The target is the UPF0235 protein lam_914 from Liberibacter, possibly just one domain of it.

Target sequence: MFIIDVQIISNAKRSGLVSLKILQNSSVYIKIKVNSPPEKGKANQEMIKMLSKILSVKKSSIKIISGERISSKKLHIDANKKDLMEILEQQI

Starting nanobody, numbered sequentially along the chain: QVQLVESGGGLVQPGGSLRLSCAASGFSISDANMGWYRQAPGKQRELVARFIYGVPTTYADSVKGRFTISGDNAKNTVYLQMNSLKPEDTAVYYCNALVADESSGEPYTDYWGQGTQVTVSS

Predicted structure:
Amino acid sequence: MFIIDVQIISNAKRSGLVSLKILQNSSVYIKIKVNSPPEKGKANQEMIKMLSKILSVKKSSIKIISGERISSKKLHIDANKKDLMEILEQQI
Amino acid sequence: QVQLVESGGGLVQPGGSLRLSCAASGFSISDANMGWYRQAPGKQRELVARFIYGVPTTYADSVKGRFTISGDNAKNTVYLQMNSLKPEDTAVYYCNALVADESSGEPYTDYWGQGTQVTVSS
Repeated sequence: MFIIDVQIISNAKRSGLVSLKILQNSSVYIKIKVNSPPEKGKANQEMIKMLSKILSVKKSSIKIISGERISSKKLHIDANKKDLMEILEQQI
Repeated sequence: QVQLVESGGGLVQPGGSLRLSCAASGFSISDANMGWYRQAPGKQRELVARFIYGVPTTYADSVKGRFTISGDNAKNTVYLQMNSLKPEDTAVYYCNALVADESSGEPYTDYWGQGTQVTVSS
């Protein structure tokens, strides 16, 4: 079980990863900008697509567990924590 | 059917440059996690550079400032520009793609090219 904190910036001109931080306690904070508007889950869908590519996991392995309707979210990633941390550390 | 075709390897003197190409078919590079790896004789295969659309590129420390990875969506091709080449860069270079197919029961599928030899010697 692996939980990350994500902040979305919606209505950006271009989608992209804004920042990625790994704290000393292994907490992960990711800021993402998306082109989609926040309405009707569109920004959330684009966020999940981008994280799926970054983490090399299926979109269905990524669940929003808190903050579905606001910019600051907690996501559960159904994958091995050690494997995910290796991928994230390569991205830094 | 997914294919990755590398080209651009060869023999070059120290300080020289080469540009590797990885032409992809069967998927769009904009939907994939693309990378270049290399393997020197007797060594483990190592990540050289990674390219994901919308994500800052990453490089191995040993190549930062000398190598640049890029993508061309129109040609569905990923490039590795290698400048200031050193003998330590001698290796077989492999293109890699992690491709998601949400309609399958499998996670990402890991695809590799056949590799292209880069030799840096005086």

Every structure and outcome described here is a computational prediction, not a measurement.

## Variant 1

The binder's mutations are V to S at position 55 (CDR2) and E to T at position 102 (CDR3). The starting design, which serves as the current lead, has no reliably predicted placement, so neither old residue has known contacts. The variant comes out behind in the prediction, and its own placement is uncertain too.

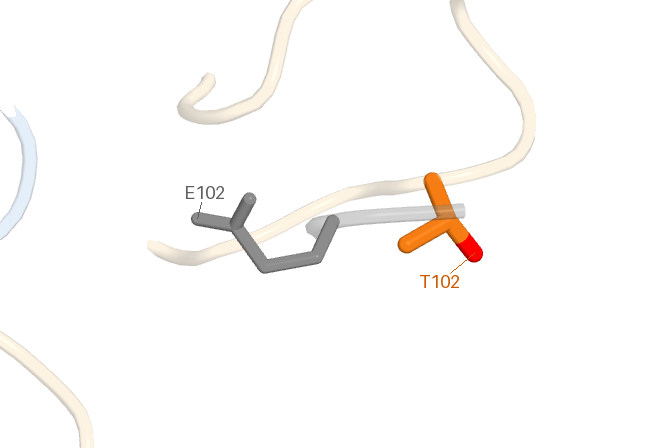
E to T at position 102, with the old binder overlaid on the new pose, the old side chain gray, the new one orange and no target residue (otherwise blue) near enough to draw. Here and below, any dashes link polar atoms that lie close in one sampled model; the description keeps to bonds found in a majority of the models.

## Variant 2

Here the binder takes G to R at position 54 (CDR2) and P to L at position 107 (CDR3). The variant scores below the current lead and is not reliably placed. Glycine and proline both shape loops, so either loss could matter.

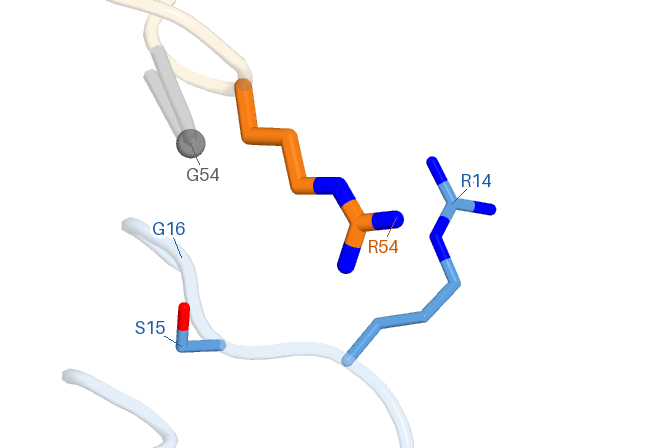
G to R at position 54, beside target R14, S15 and G16.

## Variant 3

D to S at position 31 (CDR1) and Y to R at position 53 (CDR2) make the binder more positive. The prediction puts this variant behind, with no trustworthy contacts to explain why.

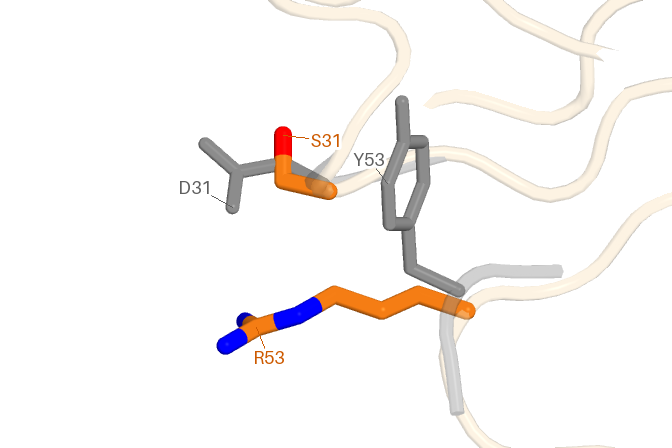
D to S at position 31 and Y to R at position 53, with the old binder overlaid on the new pose and no target residue in range.

## Variant 4

The binder gets T to K at position 58 (CDR2) and E to R at position 102. It scores below the current lead, and the pose stays unresolved. Added positive charge may suit this lysine-rich target poorly.

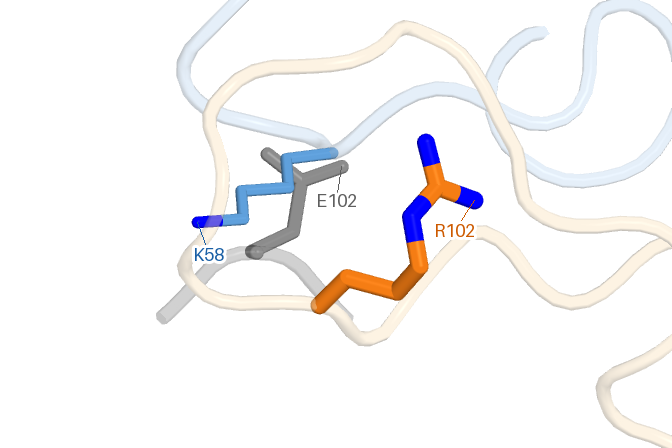
E to R at position 102, near target K58, with the old binder overlaid on the new pose.

## Variant 5

This variant combines D to Q at binder position 31 with T to A at position 58. Removing a charge and shortening a side chain leaves it behind in the prediction, still without a dependable pose.

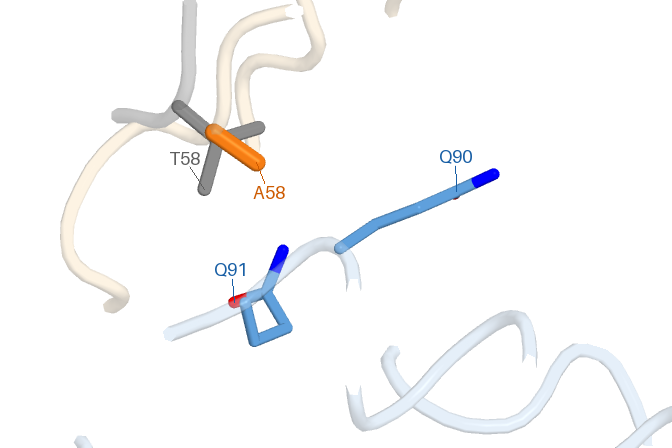
T to A at position 58, beside target Q90 and Q91.

## Variant 6

Both mutations fall in the binder's CDR1: S to T at position 30 and D to S at position 31. The result is below the current lead, with placement uncertain. Every variant lacking D31 has lost so far, though each carries a second mutation.

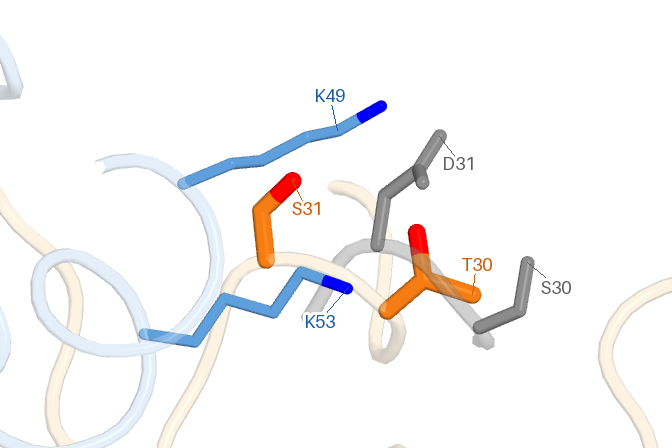
S to T at position 30 and D to S at position 31, with target K49 and K53.

## Variant 7

The binder changes by I to L at position 52 (CDR2) and G to H at position 105 (CDR3). This pair comes out behind in the prediction, and the model is too uncertain to suggest a cause.

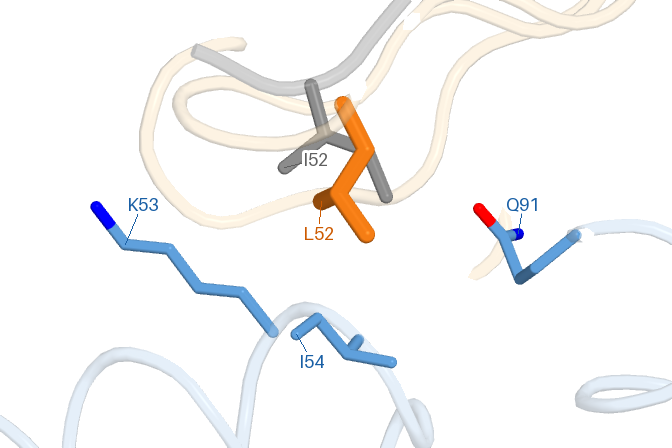
I to L at position 52, among target K53, I54 and Q91.

## Variant 8

N to Y at position 33 (CDR1) adds an aromatic ring to the binder, while Y to Q at position 108 (CDR3) removes one. The variant scores below the current lead and finds no convincing placement.

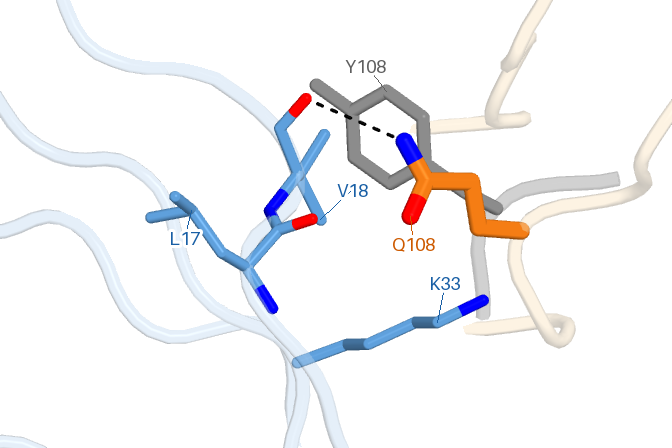
Y to Q at position 108, near target L17, V18 and K33, with the old binder overlaid on the new pose.

## Variant 9

A single mutation, A to L at position 100, adds hydrophobic bulk to the binder's CDR3. It comes out behind in the prediction. On this background, leucine alone does not settle the pose.

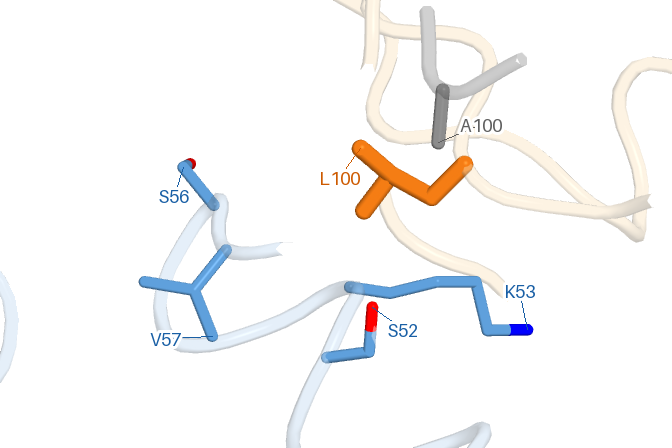
A to L at position 100, with target S52, K53, S56 and V57.

## Variant 10

Two polar binder side chains are shortened, by N to S at position 33 and E to D at position 106 (CDR3). The variant falls below the current lead, again without usable contacts.

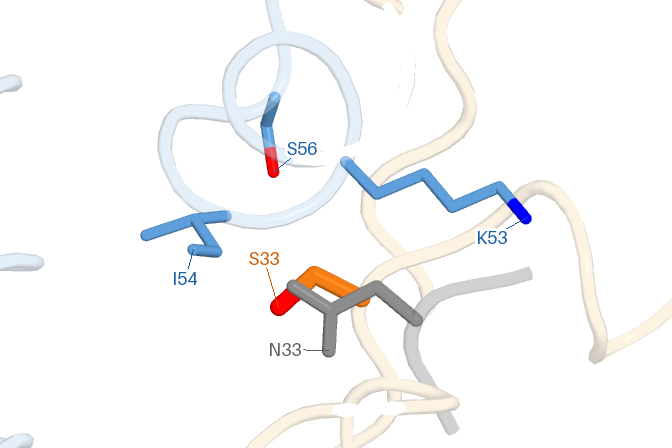
N to S at position 33, facing target K53, I54 and S56.

## Variant 11

The binder takes T to V at position 58 and Y to R at position 108, neither old residue having known contacts. This variant comes out ahead in the prediction and becomes the current lead, with both mutations kept.

A credible pose now appears. Binder V58 rests against target Q90 and Q91, and binder R108 against target S56. Valine keeps threonine's branched shape but replaces its hydroxyl with a methyl, which may fit better along the glutamines' carbon chains. Neither mutation is tested alone, so the credit cannot be divided.

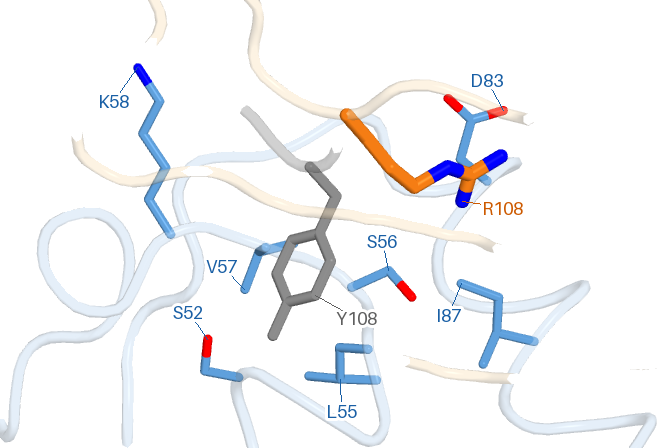
Y to R at position 108, with nearby target residues including S52, S56, V57 and K58.

## Variant 12

The mutations are T to P at position 57 (CDR2) and A to L at position 100. Binder T57 has no consistent target contact, while A100 lies against target V57 and K58. The variant scores above the current lead, and both mutations carry forward.

Binder P57 also makes no lasting contact, but L100 reaches target S52 and K53. Binder D31 gains a salt bridge to target K49, and binder N33 shifts its hydrogen bond from the backbone of target I54 to that of K53. Binder L47 and R50 lose their contacts with target Q90.

Proline may stiffen CDR2 while leucine covers more of the target helix. The same leucine lost in variant 9, so any benefit from it seems to depend on the other mutations.

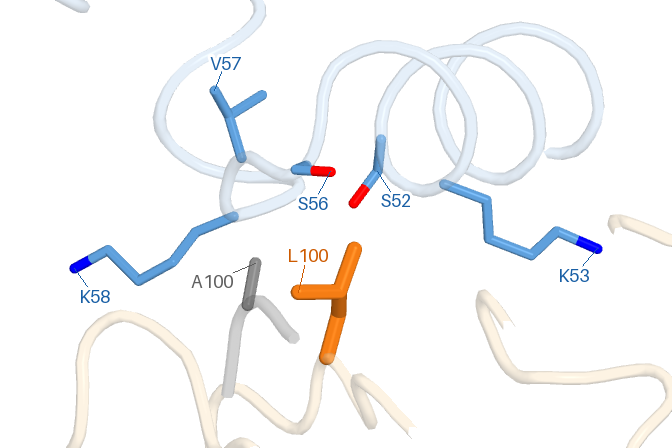
A to L at position 100, among target S52, K53, S56, V57 and K58.

## Variant 13

Here the binder has N to Q at position 33 and G to D at position 105. Its N33 hydrogen-bonds to target S56 and the backbone of target K53, and its G105 has no persistent partner. The prediction puts the pair ahead, making this the current lead.

Binder Q33 keeps both hydrogen bonds, and D105 now touches target S60. The longer amide might reach its partners more comfortably, or the added acid might complement the nearby target K58 and K59, although no salt bridge appears.

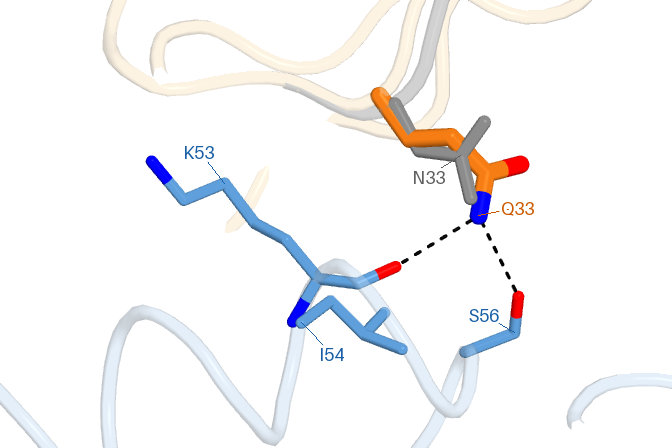
N to Q at position 33, facing target K53, I54 and S56.

## Variant 14

This variant pairs S to T at position 30 with L to Q at position 98 (CDR3). Binder S30 hydrogen-bonds through its backbone to target K53, and binder L98 sits against target S56. It scores below the current lead.

Binder T30 preserves the backbone bond, while Q98 only grazes target S56. Weaker packing at position 98 is a plausible cause, but threonine at position 30 also featured in the losing variant 6.

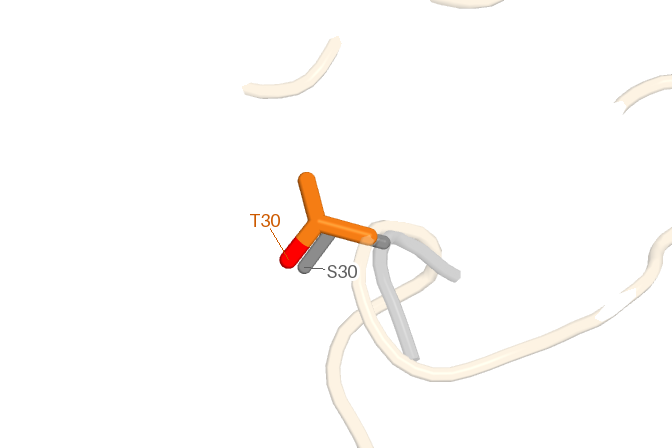
S to T at position 30, with no target residue near enough to draw.

## Variant 15

The mutations are V to N at position 58 and R to L at position 108. Binder V58 lies against target Q90 and Q91, whereas R108 by now only brushes target S56. The variant comes out far behind in the prediction.

Binder N58 still touches target Q90 and hydrogen-bonds to its backbone, but loses Q91. Binder L108 contacts target S56 and V57. These new contacts do not explain so large a drop. Valine's fit may matter more than a hydrogen bond, or arginine may help in a way the contacts miss.

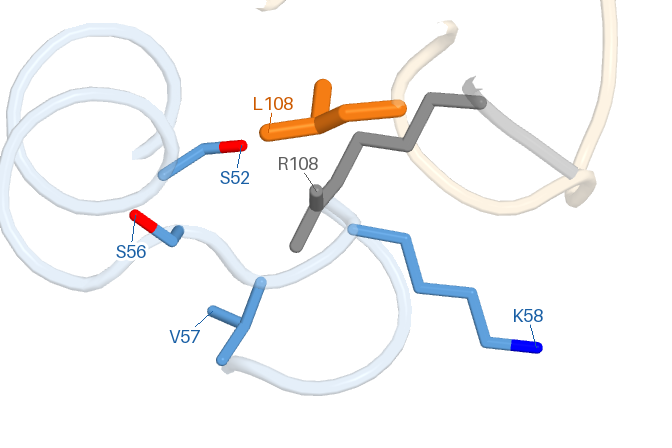
R to L at position 108, near target S52, S56, V57 and K58.

## Variant 16

The binder takes L to F at position 98 and D to Q at position 105. Its L98 touches target S56, and its D105 touches target S60. The variant scores about level with the current lead, and neither mutation is kept.

Binder F98 spreads across target S56 and V57, while Q105 has no regular contact. A gain and a loss may cancel, or both changes may matter little. Either way, position 98 appears to have room for a ring.

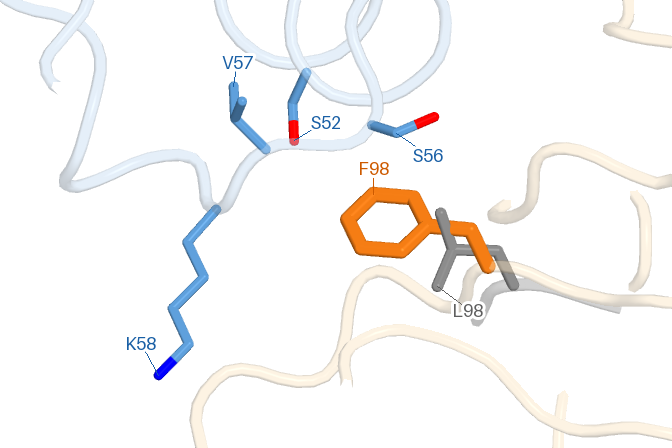
L to F at position 98, beside target S52, S56, V57 and K58.

## Variant 17

This variant carries V to P at position 55 and L to V at position 100. Binder V55 nestles against target L17, I54 and Q91, and binder L100 currently touches target S52. The result scores far below the current lead.

The complex no longer has a reliable pose. Proline could distort CDR2 where it meets a hydrophobic patch, and the shorter valine at position 100 may not reach the helix. Either could be responsible.

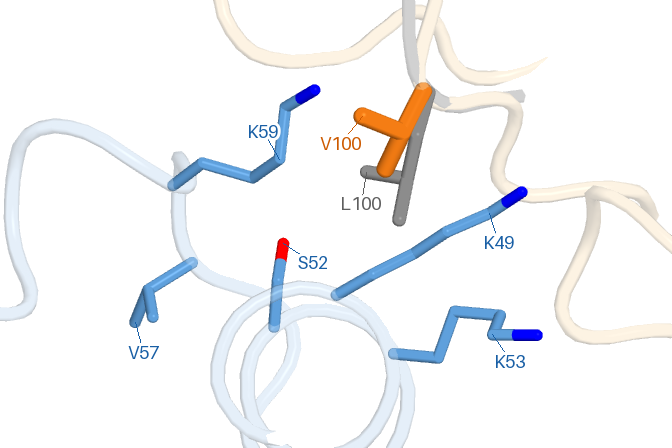
L to V at position 100, with the variant overlaid on the earlier design's pose near target K49, S52, K53, V57 and K59.

## Variant 18

The mutations are D to I at position 31 and G to E at position 54. Binder D31 forms the salt bridge with target K49, and binder G54 shares a backbone-to-backbone hydrogen bond with target L17. In the prediction, the variant comes out far behind.

Its placement becomes uncertain. Isoleucine cannot pair with lysine's charge, and a side chain at position 54 may obstruct the close approach of the two backbones. Both ideas fit the earlier losses at these positions, though neither is isolated.

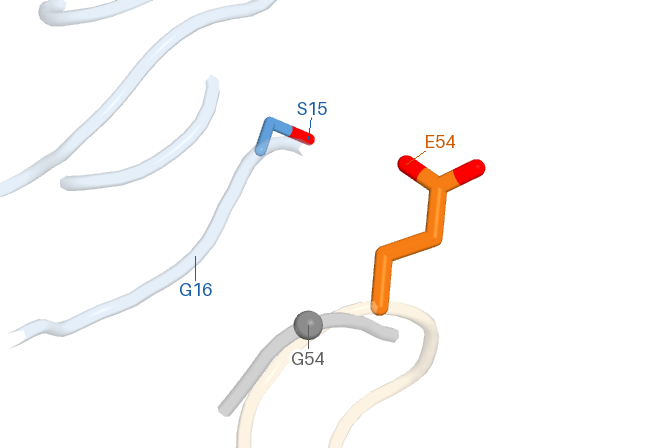
G to E at position 54, beside target S15 and G16.

## Variant 19

The only mutation is S to D at position 30, where the binder's backbone hydrogen-bonds to target K53. The variant scores above the current lead and replaces it.

Binder D30 keeps that bond and adds no direct contact. The gains appear in CDR3, where binder E102 now lies against target K58 and hydrogen-bonds to the backbones of target K59 and S60. Aspartate earns the credit, but how it acts is unclear. Its charge may complement target K49 and K53 and subtly adjust the pose.

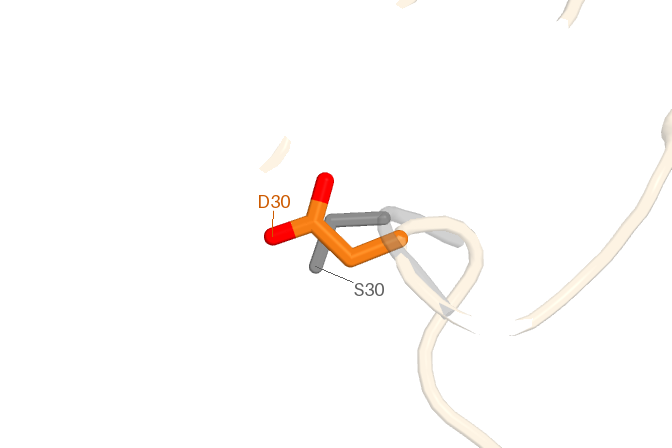
S to D at position 30, with no target residue near enough to draw.

## What the predictions favor

Variant 19 is the best design overall, scoring far above the start with a confidently predicted interface. Its accumulated mutations give the binder D30, Q33, P57, V58, L100, D105 and R108.

Final sequence: QVQLVESGGGLVQPGGSLRLSCAASGFSIDDAQMGWYRQAPGKQRELVARFIYGVPPVYADSVKGRFTISGDNAKNTVYLQMNSLKPEDTAVYYCNALVLDESSDEPRTDYWGQGTQVTVSS

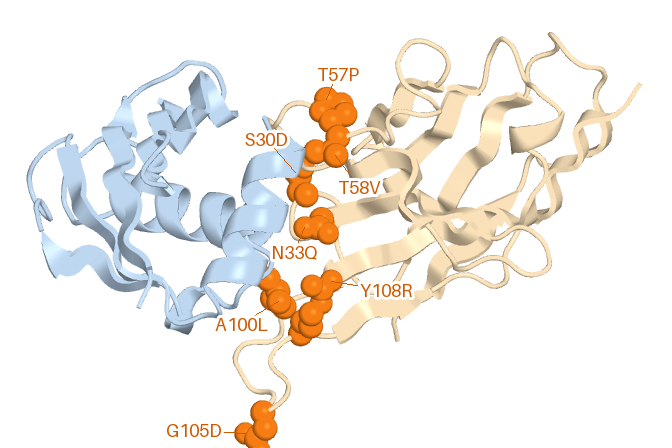
The final complex, with the target pale blue, the binder pale orange and side chains that differ from the start as orange spheres.

In CDR1, the predictions favor acids and an amide facing the target's lysine-bearing helix. Binder D31 pairs with target K49, the backbone of binder D30 bonds to target K53, and binder Q33 bonds to target S56 and the K53 backbone.

In CDR2, they favor glycine and compact hydrophobic side chains. Binder G54 meets the backbone of target L17, while binder I52, V55 and P56 together cover target L17, M50, K53 and I54. Binder V58 rests on target Q90 and Q91, supported by hydrogen bonds from binder R50 to Q90, now restored, and from the binder's P56 backbone to Q91.

In CDR3, they favor leucines at binder positions 98 and 100, which cover target S56 and V57, followed by an acidic, polar stretch. The backbones of binder D101, S104 and E106 all bond to target K58, and binder E102 engages target K58, K59 and S60. Binder P57, D105 and R108 arrived in winning pairs but show no steady final contacts, so their roles remain open.

The predictions disfavor variants that remove binder D31 or E102, add a side chain at position 54, replace V55, or put a polar residue at position 58 or 98. Those warnings all come from paired mutations, many made before a reliable pose existed, and variants 9 and 12 show that a mutation's prospects can change with its background.